Researcher: The target, a bacterial histidine kinase dimerization/phospho-acceptor domain-containing protein, has this sequence: SLGELTAGIAHEIQNPLNFVNNFSELNVELIEELKGIRKKVEGDRIQGIGNREQEEEILNDIRENSEKINHHGQRAASIVKGMLQHSRS

The starting binder is this nanobody: QVQLQESGGGLVQAGGSLRLSCTASGRRLRYYSSGWFRQAPGKEREFVATVTRKGDSTDYADSVKGRFTISRDNAKNTVYLQMNSLKPEDTAVYYCAAGPGKGLSSVEYVEYWGQGTQVTVSS

Predicted complex (target, then binder):
């Protein structure tokens, strides 16, 4: 029964942690993309003119992903808080 | 924030075809795996199809394999579901889905949902 309770709780915690991990990995990719845009020299191409708008979009995406990471982290914390309350009672 | 809008649903005769579209706003879909789920009256929402964010892998529910094709056009920020050889049991509300993982084989992995579009297949 303890093993069954522990397995059920592990499954509930796994979901929000997967989101934390996946959004974190996405943010790393976005940061590398941003660094690549900043390294390129603006030239006579339309792509170069649009680089500032792309940077702003990427920064926005990183911010929103970070908000999602916080949200899912709070989901995991709530599950842990519930576990602690049950173990004390 | 991501807003997903489905279109292309409607009434079609058995054996017919429909193409569903899902266009995202607010964020680029190229950063997400995309998929389609459906929900018939009185039933749980079920997986239909998914495509990875790079478009290099797809997966389908057994009940639609060979009849449905998922694809993506990142330039248009749109995911499609081509539905051929439709059957009355395909009648459902179809939902576009997106999430940050490698695929969306279950509702558990979906972060963003569309509002749904009705598909009705008459016999």
């Amino acid at each position: 029964s303890l093993g069954e309770l522990t397995a059920g709780i592990a499954h509930e915690i796994q979901n929000p942690l997967n989101f934390v991990n996946n959004f974190s990995e996405l943010n790393v990719e976005l940061i590398e993309e941003l660094k690549g845009i900043r390294k390129k020299v603006e030239g006579d191409r339309i792509q170069g003119i649009g680089n500032r708008e792309q940077e702003e979009e990427i920064l926005n995406d990183i911010r929103e992903n970070s908000e999602k990471i916080n949200h899912h982290g709070q989901r995991a914390a709530s599950i842990v808080k519930g576990m602690l309350q049950h173990s004390r009672s | 924030q991501v807003q997903l809008q489905e279109s292309g649903g409607g009434l079609v005769q058995a054996g017919g075809s429909l193409r569903l579209s899902c266009t995202a706003s607010g964020r680029r879909l190229r950063y997400y795996s995309s998929g389609w789920f459906r929900q018939a009256p009185g039933k749980e929402r079920e997986f239909v199809a998914t495509v990875t964010r790079k478009g290099d892998s797809t997966d389908y529910a057994d009940s639609v394999k060979g009849r449905f094709t998922i694809s993506r056009d990142n330039a248009k920020n749109t995911v499609y579901l081509q539905m051929n050889s439709l059957k009355p049991e395909d009648t459902a509300v179809y939902y576009c889905a997106a999430g940050p993982g490698k695929g969306l084989s279950s509702v558990e992995y979906v972060e963003y949902w569309g509002q749904g579009t009705q598909v009705t297949v008459s016999s």

Where do they meet?

Modeller: On the target's helices. Hydrophobic F19, F23, L26, L30 and I58 lie among acidic residues such as E29, E33, E57, D61 and E64, with several asparagines and K68 also in the site. The nanobody approaches mainly through its CDR1 and CDR3 loops. Numbering runs sequentially along each chain, without an antibody scheme. All structures and binding effects here are computed, and none has been measured.

Researcher: The first trial changes R to F at position 53, in CDR2. What happens?

Modeller: The mutation is predicted to boost binding. Binder R53 forms a salt bridge with target E29, whereas F53 finds no lasting partner. Meanwhile, binder R30 leaves target E33, pairs with E57 and settles against L30 and I58. The benefit may come from that rearrangement. This becomes the working design.

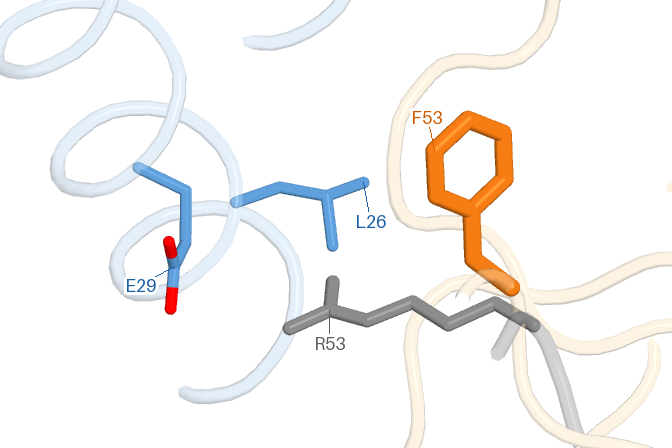
R to F at position 53 near target L26 and E29, with the old side chain gray, the new one orange and target residues blue. Dashes in these pictures mark polar contacts in a single prediction; the description keeps to bonds found in a majority of the models.

Researcher: What about Y to G at position 109, in CDR3?

Modeller: Here the prediction is diminished binding. The tyrosine only brushes target N18 and F19, and glycine just grazes F19. Farther away, binder R30 returns to target E33 and gives up L30, E57 and I58, which may explain the cost. The working design keeps Y109.

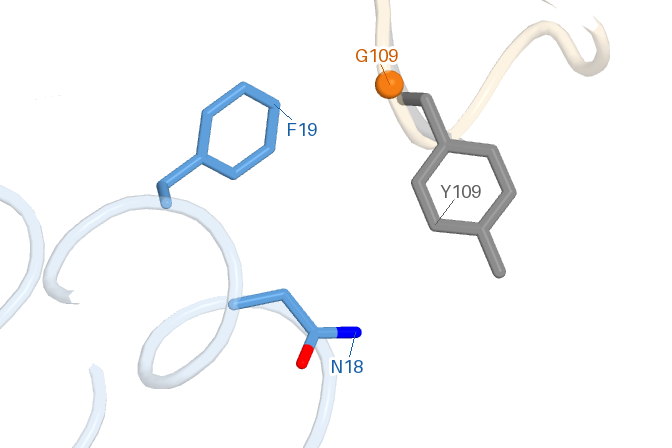
Y to G at position 109, with target N18 and F19.

Researcher: And P to I at position 100, also in CDR3?

Modeller: That is predicted to diminish binding. Binder P100 nestles against target F19, N22, F23 and L26, while isoleucine retains only N22 and F23. Binder R28 also takes over contacts with target E64 and N65 from R27. Proline's compact ring restrains the backbone and probably fits this patch in a way that hydrophobicity alone cannot reproduce. Proline stays.

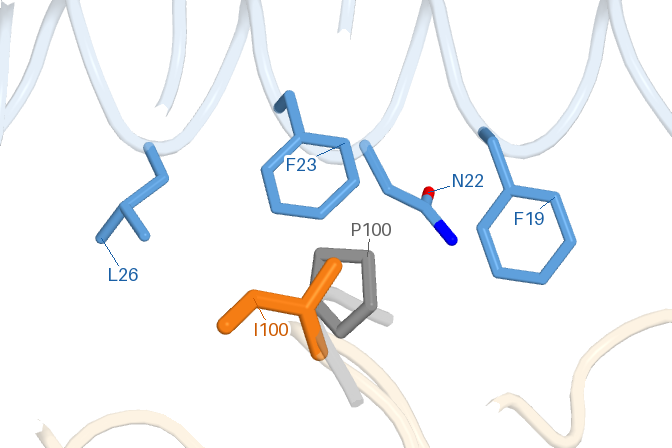
P to I at position 100, with target F19, N22, F23 and L26.

Researcher: How does R to K at position 30, in CDR1, fare?

Modeller: Binding is predicted to diminish. In the working design, R30 lies against target L30 and I58 and forms salt bridges with E57 and D61. Lysine pairs with target E33 instead, and binder Y32 and P100 lose some hydrophobic contact, despite new salt bridges elsewhere. The charge is unchanged, so arginine's reach and broad, flat tip seem to matter. R30 is retained.

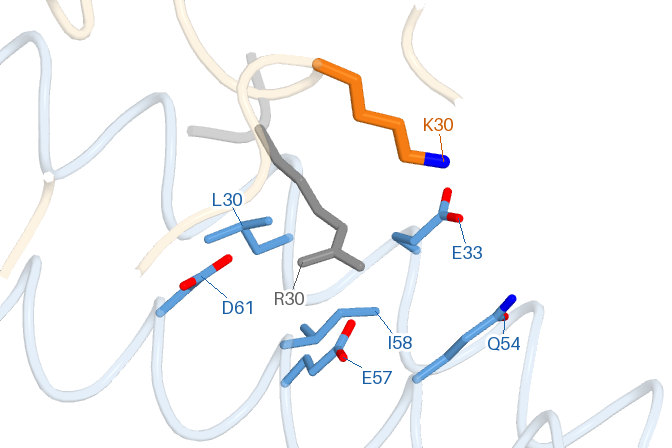
R to K at position 30, with target L30, E33, Q54, E57, I58 and D61.

Researcher: Suppose we change G to R at position 101, in CDR3.

Modeller: The mutation is predicted to diminish binding sharply. The glycine makes only glancing contact with target N22, and with arginine the nanobody cannot be placed reliably. There are no new contacts to interpret, but the loop may need glycine's small size or backbone freedom beside P100. We keep G101.

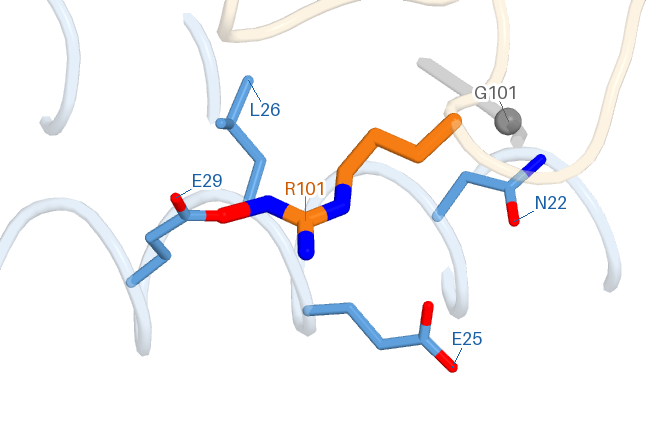
G to R at position 101, with target N22, E25, L26 and E29.

Researcher: What does Y to T at position 31, in CDR1, do?

Modeller: It greatly diminishes predicted binding. Binder Y31 rests against target E29 and L30 and hydrogen-bonds to E33. The threonine variant yields no trustworthy complex. Threonine also has a hydroxyl, but is probably too short to cover the same surface and reach the glutamate. Y31 remains.

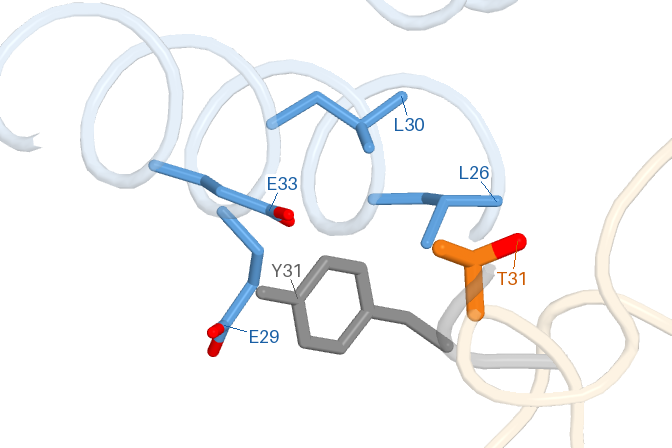
Y to T at position 31, with target L26, E29, L30 and E33.

Researcher: Back at position 100, what about P to R?

Modeller: Predicted binding is much diminished. Proline's fit against target F19, N22, F23 and L26 gives way to an uncertain binding arrangement. As with isoleucine, the backbone restraint is gone, and a long, charged side chain is plausibly an even poorer match for this largely hydrophobic patch. The working design is unchanged.

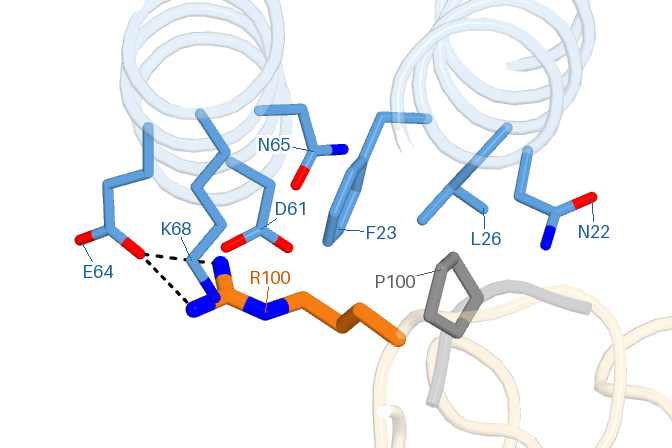
P to R at position 100, with target N22, F23, L26, D61, E64, N65 and K68.

Researcher: And Y to I at position 112, in CDR3?

Modeller: Binding is predicted to stay about the same. The tyrosine leans on target K68, while isoleucine has no persistent contact. Binder Y32 switches its hydrogen bond from target N65 to K68, and binder Y109 comes against target N18, perhaps offsetting the losses. The ring looks dispensable in this setting, but with no gain, Y112 stays.

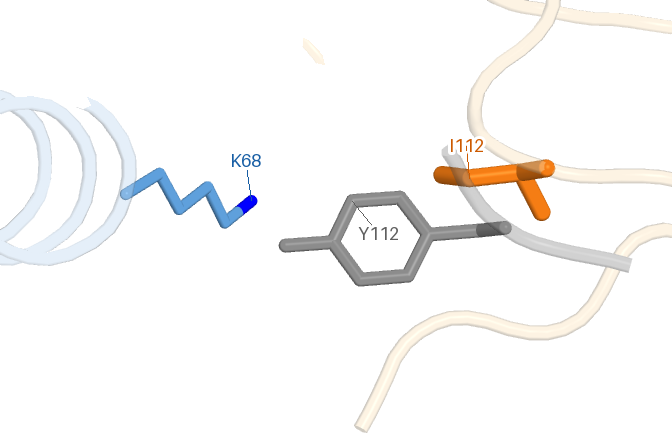
Y to I at position 112, with target K68.

Researcher: Next door, the mutation is E to D at position 111. What follows?

Modeller: A boost in binding is predicted. Glutamate touches target F19, F23 and K68, with a salt bridge to K68 and a hydrogen bond to H72. The shorter aspartate keeps only the K68 contact and salt bridge. Binder Y112 gains a hydrogen bond to that lysine, and binder Y109 gains one to target N18. Drawing a negative charge back from the phenylalanines while preserving its partner may be what helps. D111 joins F53 in the working design.

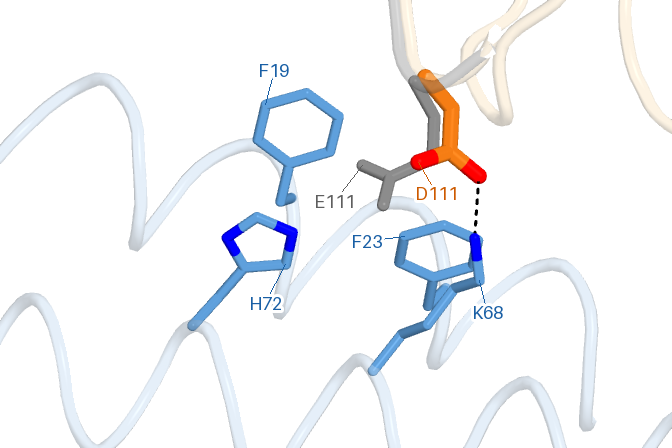
E to D at position 111, with target F19, F23, K68 and H72.

Researcher: How about Y to R at position 31?

Modeller: This is predicted to diminish binding. Y31 now covers target L26, E29, L30 and E33, hydrogen-bonding to E33. Arginine forms salt bridges with both glutamates but loses L30, and binder P100 slips off target L26. Exposed salt bridges compete with water and may not repay the lost packing. Together with the threonine result, this suggests that the aromatic ring matters, and we keep it.

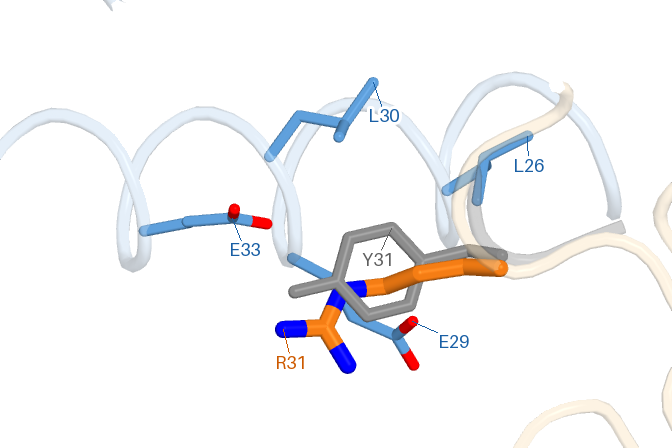
Y to R at position 31, with target L26, E29, L30 and E33.

Researcher: What comes of L to Y at position 104, in CDR3?

Modeller: Binding is predicted to diminish substantially. Neither side chain holds a contact with the target. Binder R27 gains contact with target D61, and binder R30 a salt bridge to target E33, but these changes do not explain the drop. Leucine might support the loop's own shape. It stays in place.

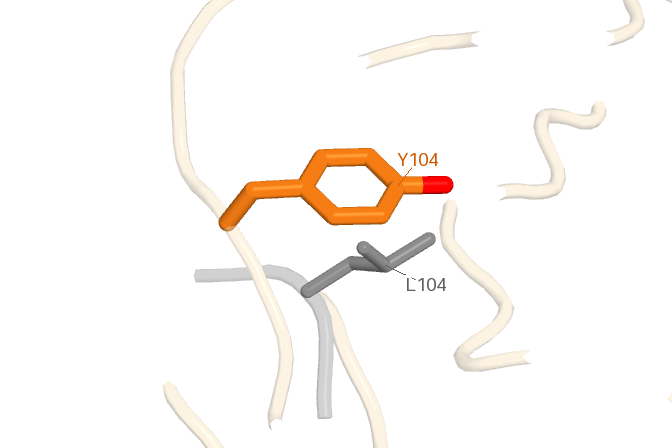
Close-up of L to Y at position 104, with no target residue near enough to draw.

Researcher: What if Y to G at position 109 is made in the current working design?

Modeller: This time it is predicted to boost binding. Tyrosine's contact and hydrogen bond with target N18 disappear, and glycine merely skims F19, so the contacts do not account for the gain. The only sequence difference from the earlier trial is D111, and binder R30 now keeps its partners. The value of glycine here appears to depend on its neighbour in the loop. G109 is carried forward.

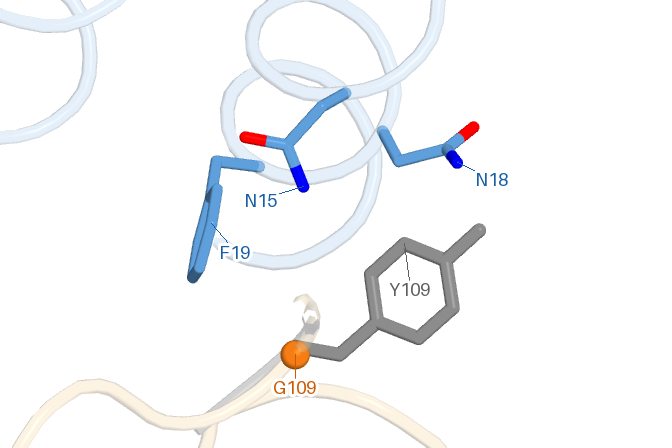
Y to G at position 109, with target N15, N18 and F19.

Researcher: In CDR1, how does Y to E at position 32 turn out?

Modeller: Predicted binding diminishes steeply. Binder Y32 sits against target F23 and L26, which glutamate scarcely reaches. Binder Y31 also loses target L26, and binder Y112 loses its packing against target K68. Replacing an aromatic face with a carboxylate probably leaves this hydrophobic patch poorly covered. We keep the tyrosine.

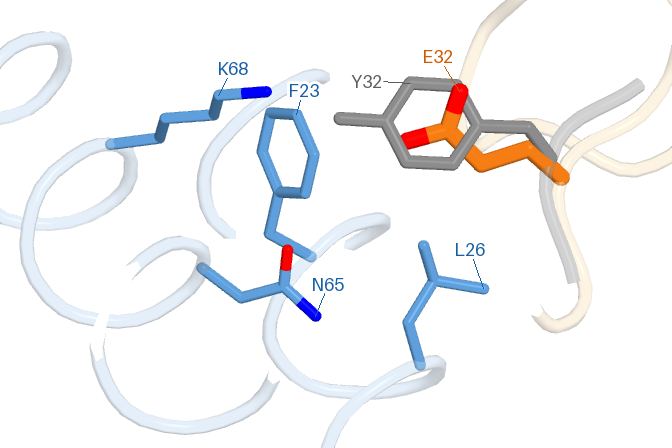
Y to E at position 32, with target F23, L26, N65 and K68.

Researcher: And V to Y at position 110, in CDR3?

Modeller: That mutation is predicted to diminish binding severely. Valine only lightly touches target F19, yet the tyrosine variant has no dependable docking position. So faint a contact says little about the cause, though valine may help shape the loop. V110 is kept.

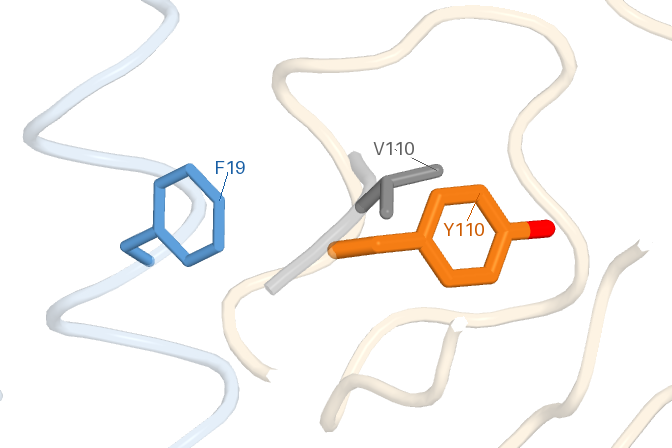
V to Y at position 110, with target F19.

Researcher: What about Y to W at position 32?

Modeller: It greatly diminishes predicted binding. Tryptophan fails to maintain tyrosine's contacts with target F23 and L26. The rest of CDR1 shifts too, with binder R30 losing target L30 and binder Y31 losing target E29. Since both glutamate and a larger aromatic fall short, this spot seems to need a ring of about tyrosine's size. Y32 remains.

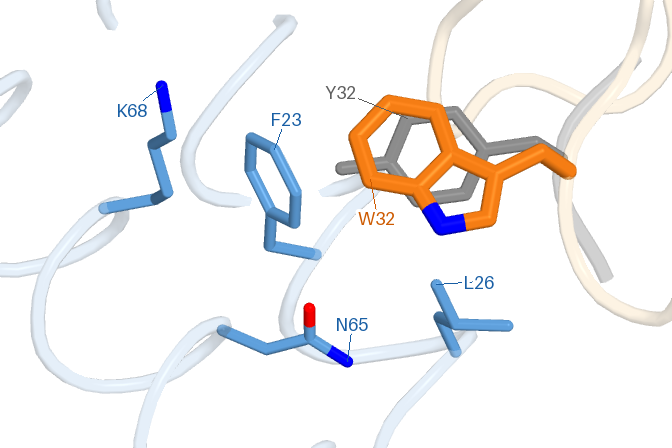
Y to W at position 32, with target F23, L26, N65 and K68.

Researcher: How does Y to E at position 112 compare?

Modeller: The prediction is for diminished binding. Tyrosine's packing and hydrogen bond with target K68 are exchanged for a salt bridge, while binder R30 loses target L30 and binder Y31 loses target L26. Isoleucine was tolerated in an earlier working design, so the trouble may be the added charge beside D111, which already pairs with that lysine. Y112 is retained.

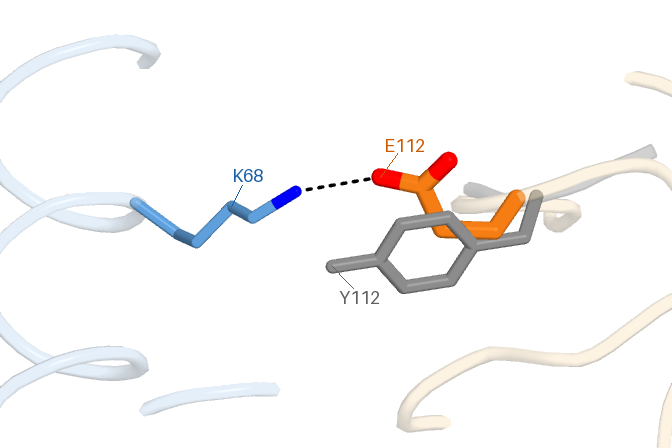
Y to E at position 112, with target K68.

Researcher: And V to E at position 110?

Modeller: Binding is predicted to diminish drastically. Valine's slight contact with target F19 is replaced by a complex too uncertain to interpret. Tyrosine has a similar effect, which suggests that the loop prefers a small hydrophobic residue here. The working design keeps valine.

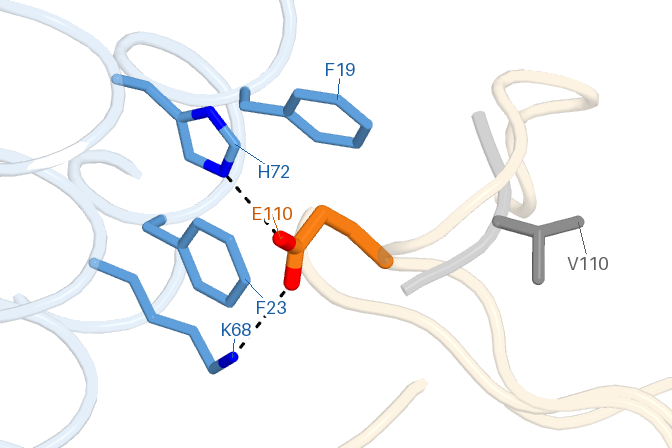
V to E at position 110, with target F19, F23, K68 and H72.

Researcher: Which design is best overall?

Modeller: The one combining R to F at position 53, E to D at position 111 and Y to G at position 109. It is predicted to bind far better than the start, with moderate confidence in the modelled interface.

Its sequence is: QVQLQESGGGLVQAGGSLRLSCTASGRRLRYYSSGWFRQAPGKEREFVATVTFKGDSTDYADSVKGRFTISRDNAKNTVYLQMNSLKPEDTAVYYCAAGPGKGLSSVEGVDYWGQGTQVTVSS

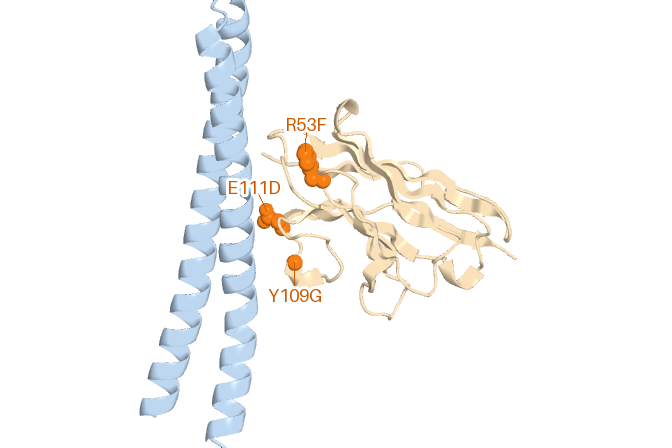
The whole final complex, with the target pale blue, the binder pale orange and the side chains that differ from the start as orange spheres.

Researcher: So what does this target want from a binder?

Modeller: The predictions favor closely fitted rings over its hydrophobic surface: binder P100 against target F19, F23 and L26, Y32 against F23 and L26, and Y31 across L26 and L30 with a hydrogen bond to E33. They favor arginine at binder position 30, spanning target L30 and I58 and pairing with E57 and D61, while binder R27 also engages D61. Target K68 suits a short acid at binder position 111 beside an uncharged residue at 112, and the backbone of binder E108 hydrogen-bonds to target N15.

Away from the main contacts, they favor F53, G101, L104 and V110 in the binder, with G109 helping only once D111 is present. They argue against resizing the central rings, adding bulk or charge at binder positions 101 and 110, and trading hydrophobic packing for extra salt bridges.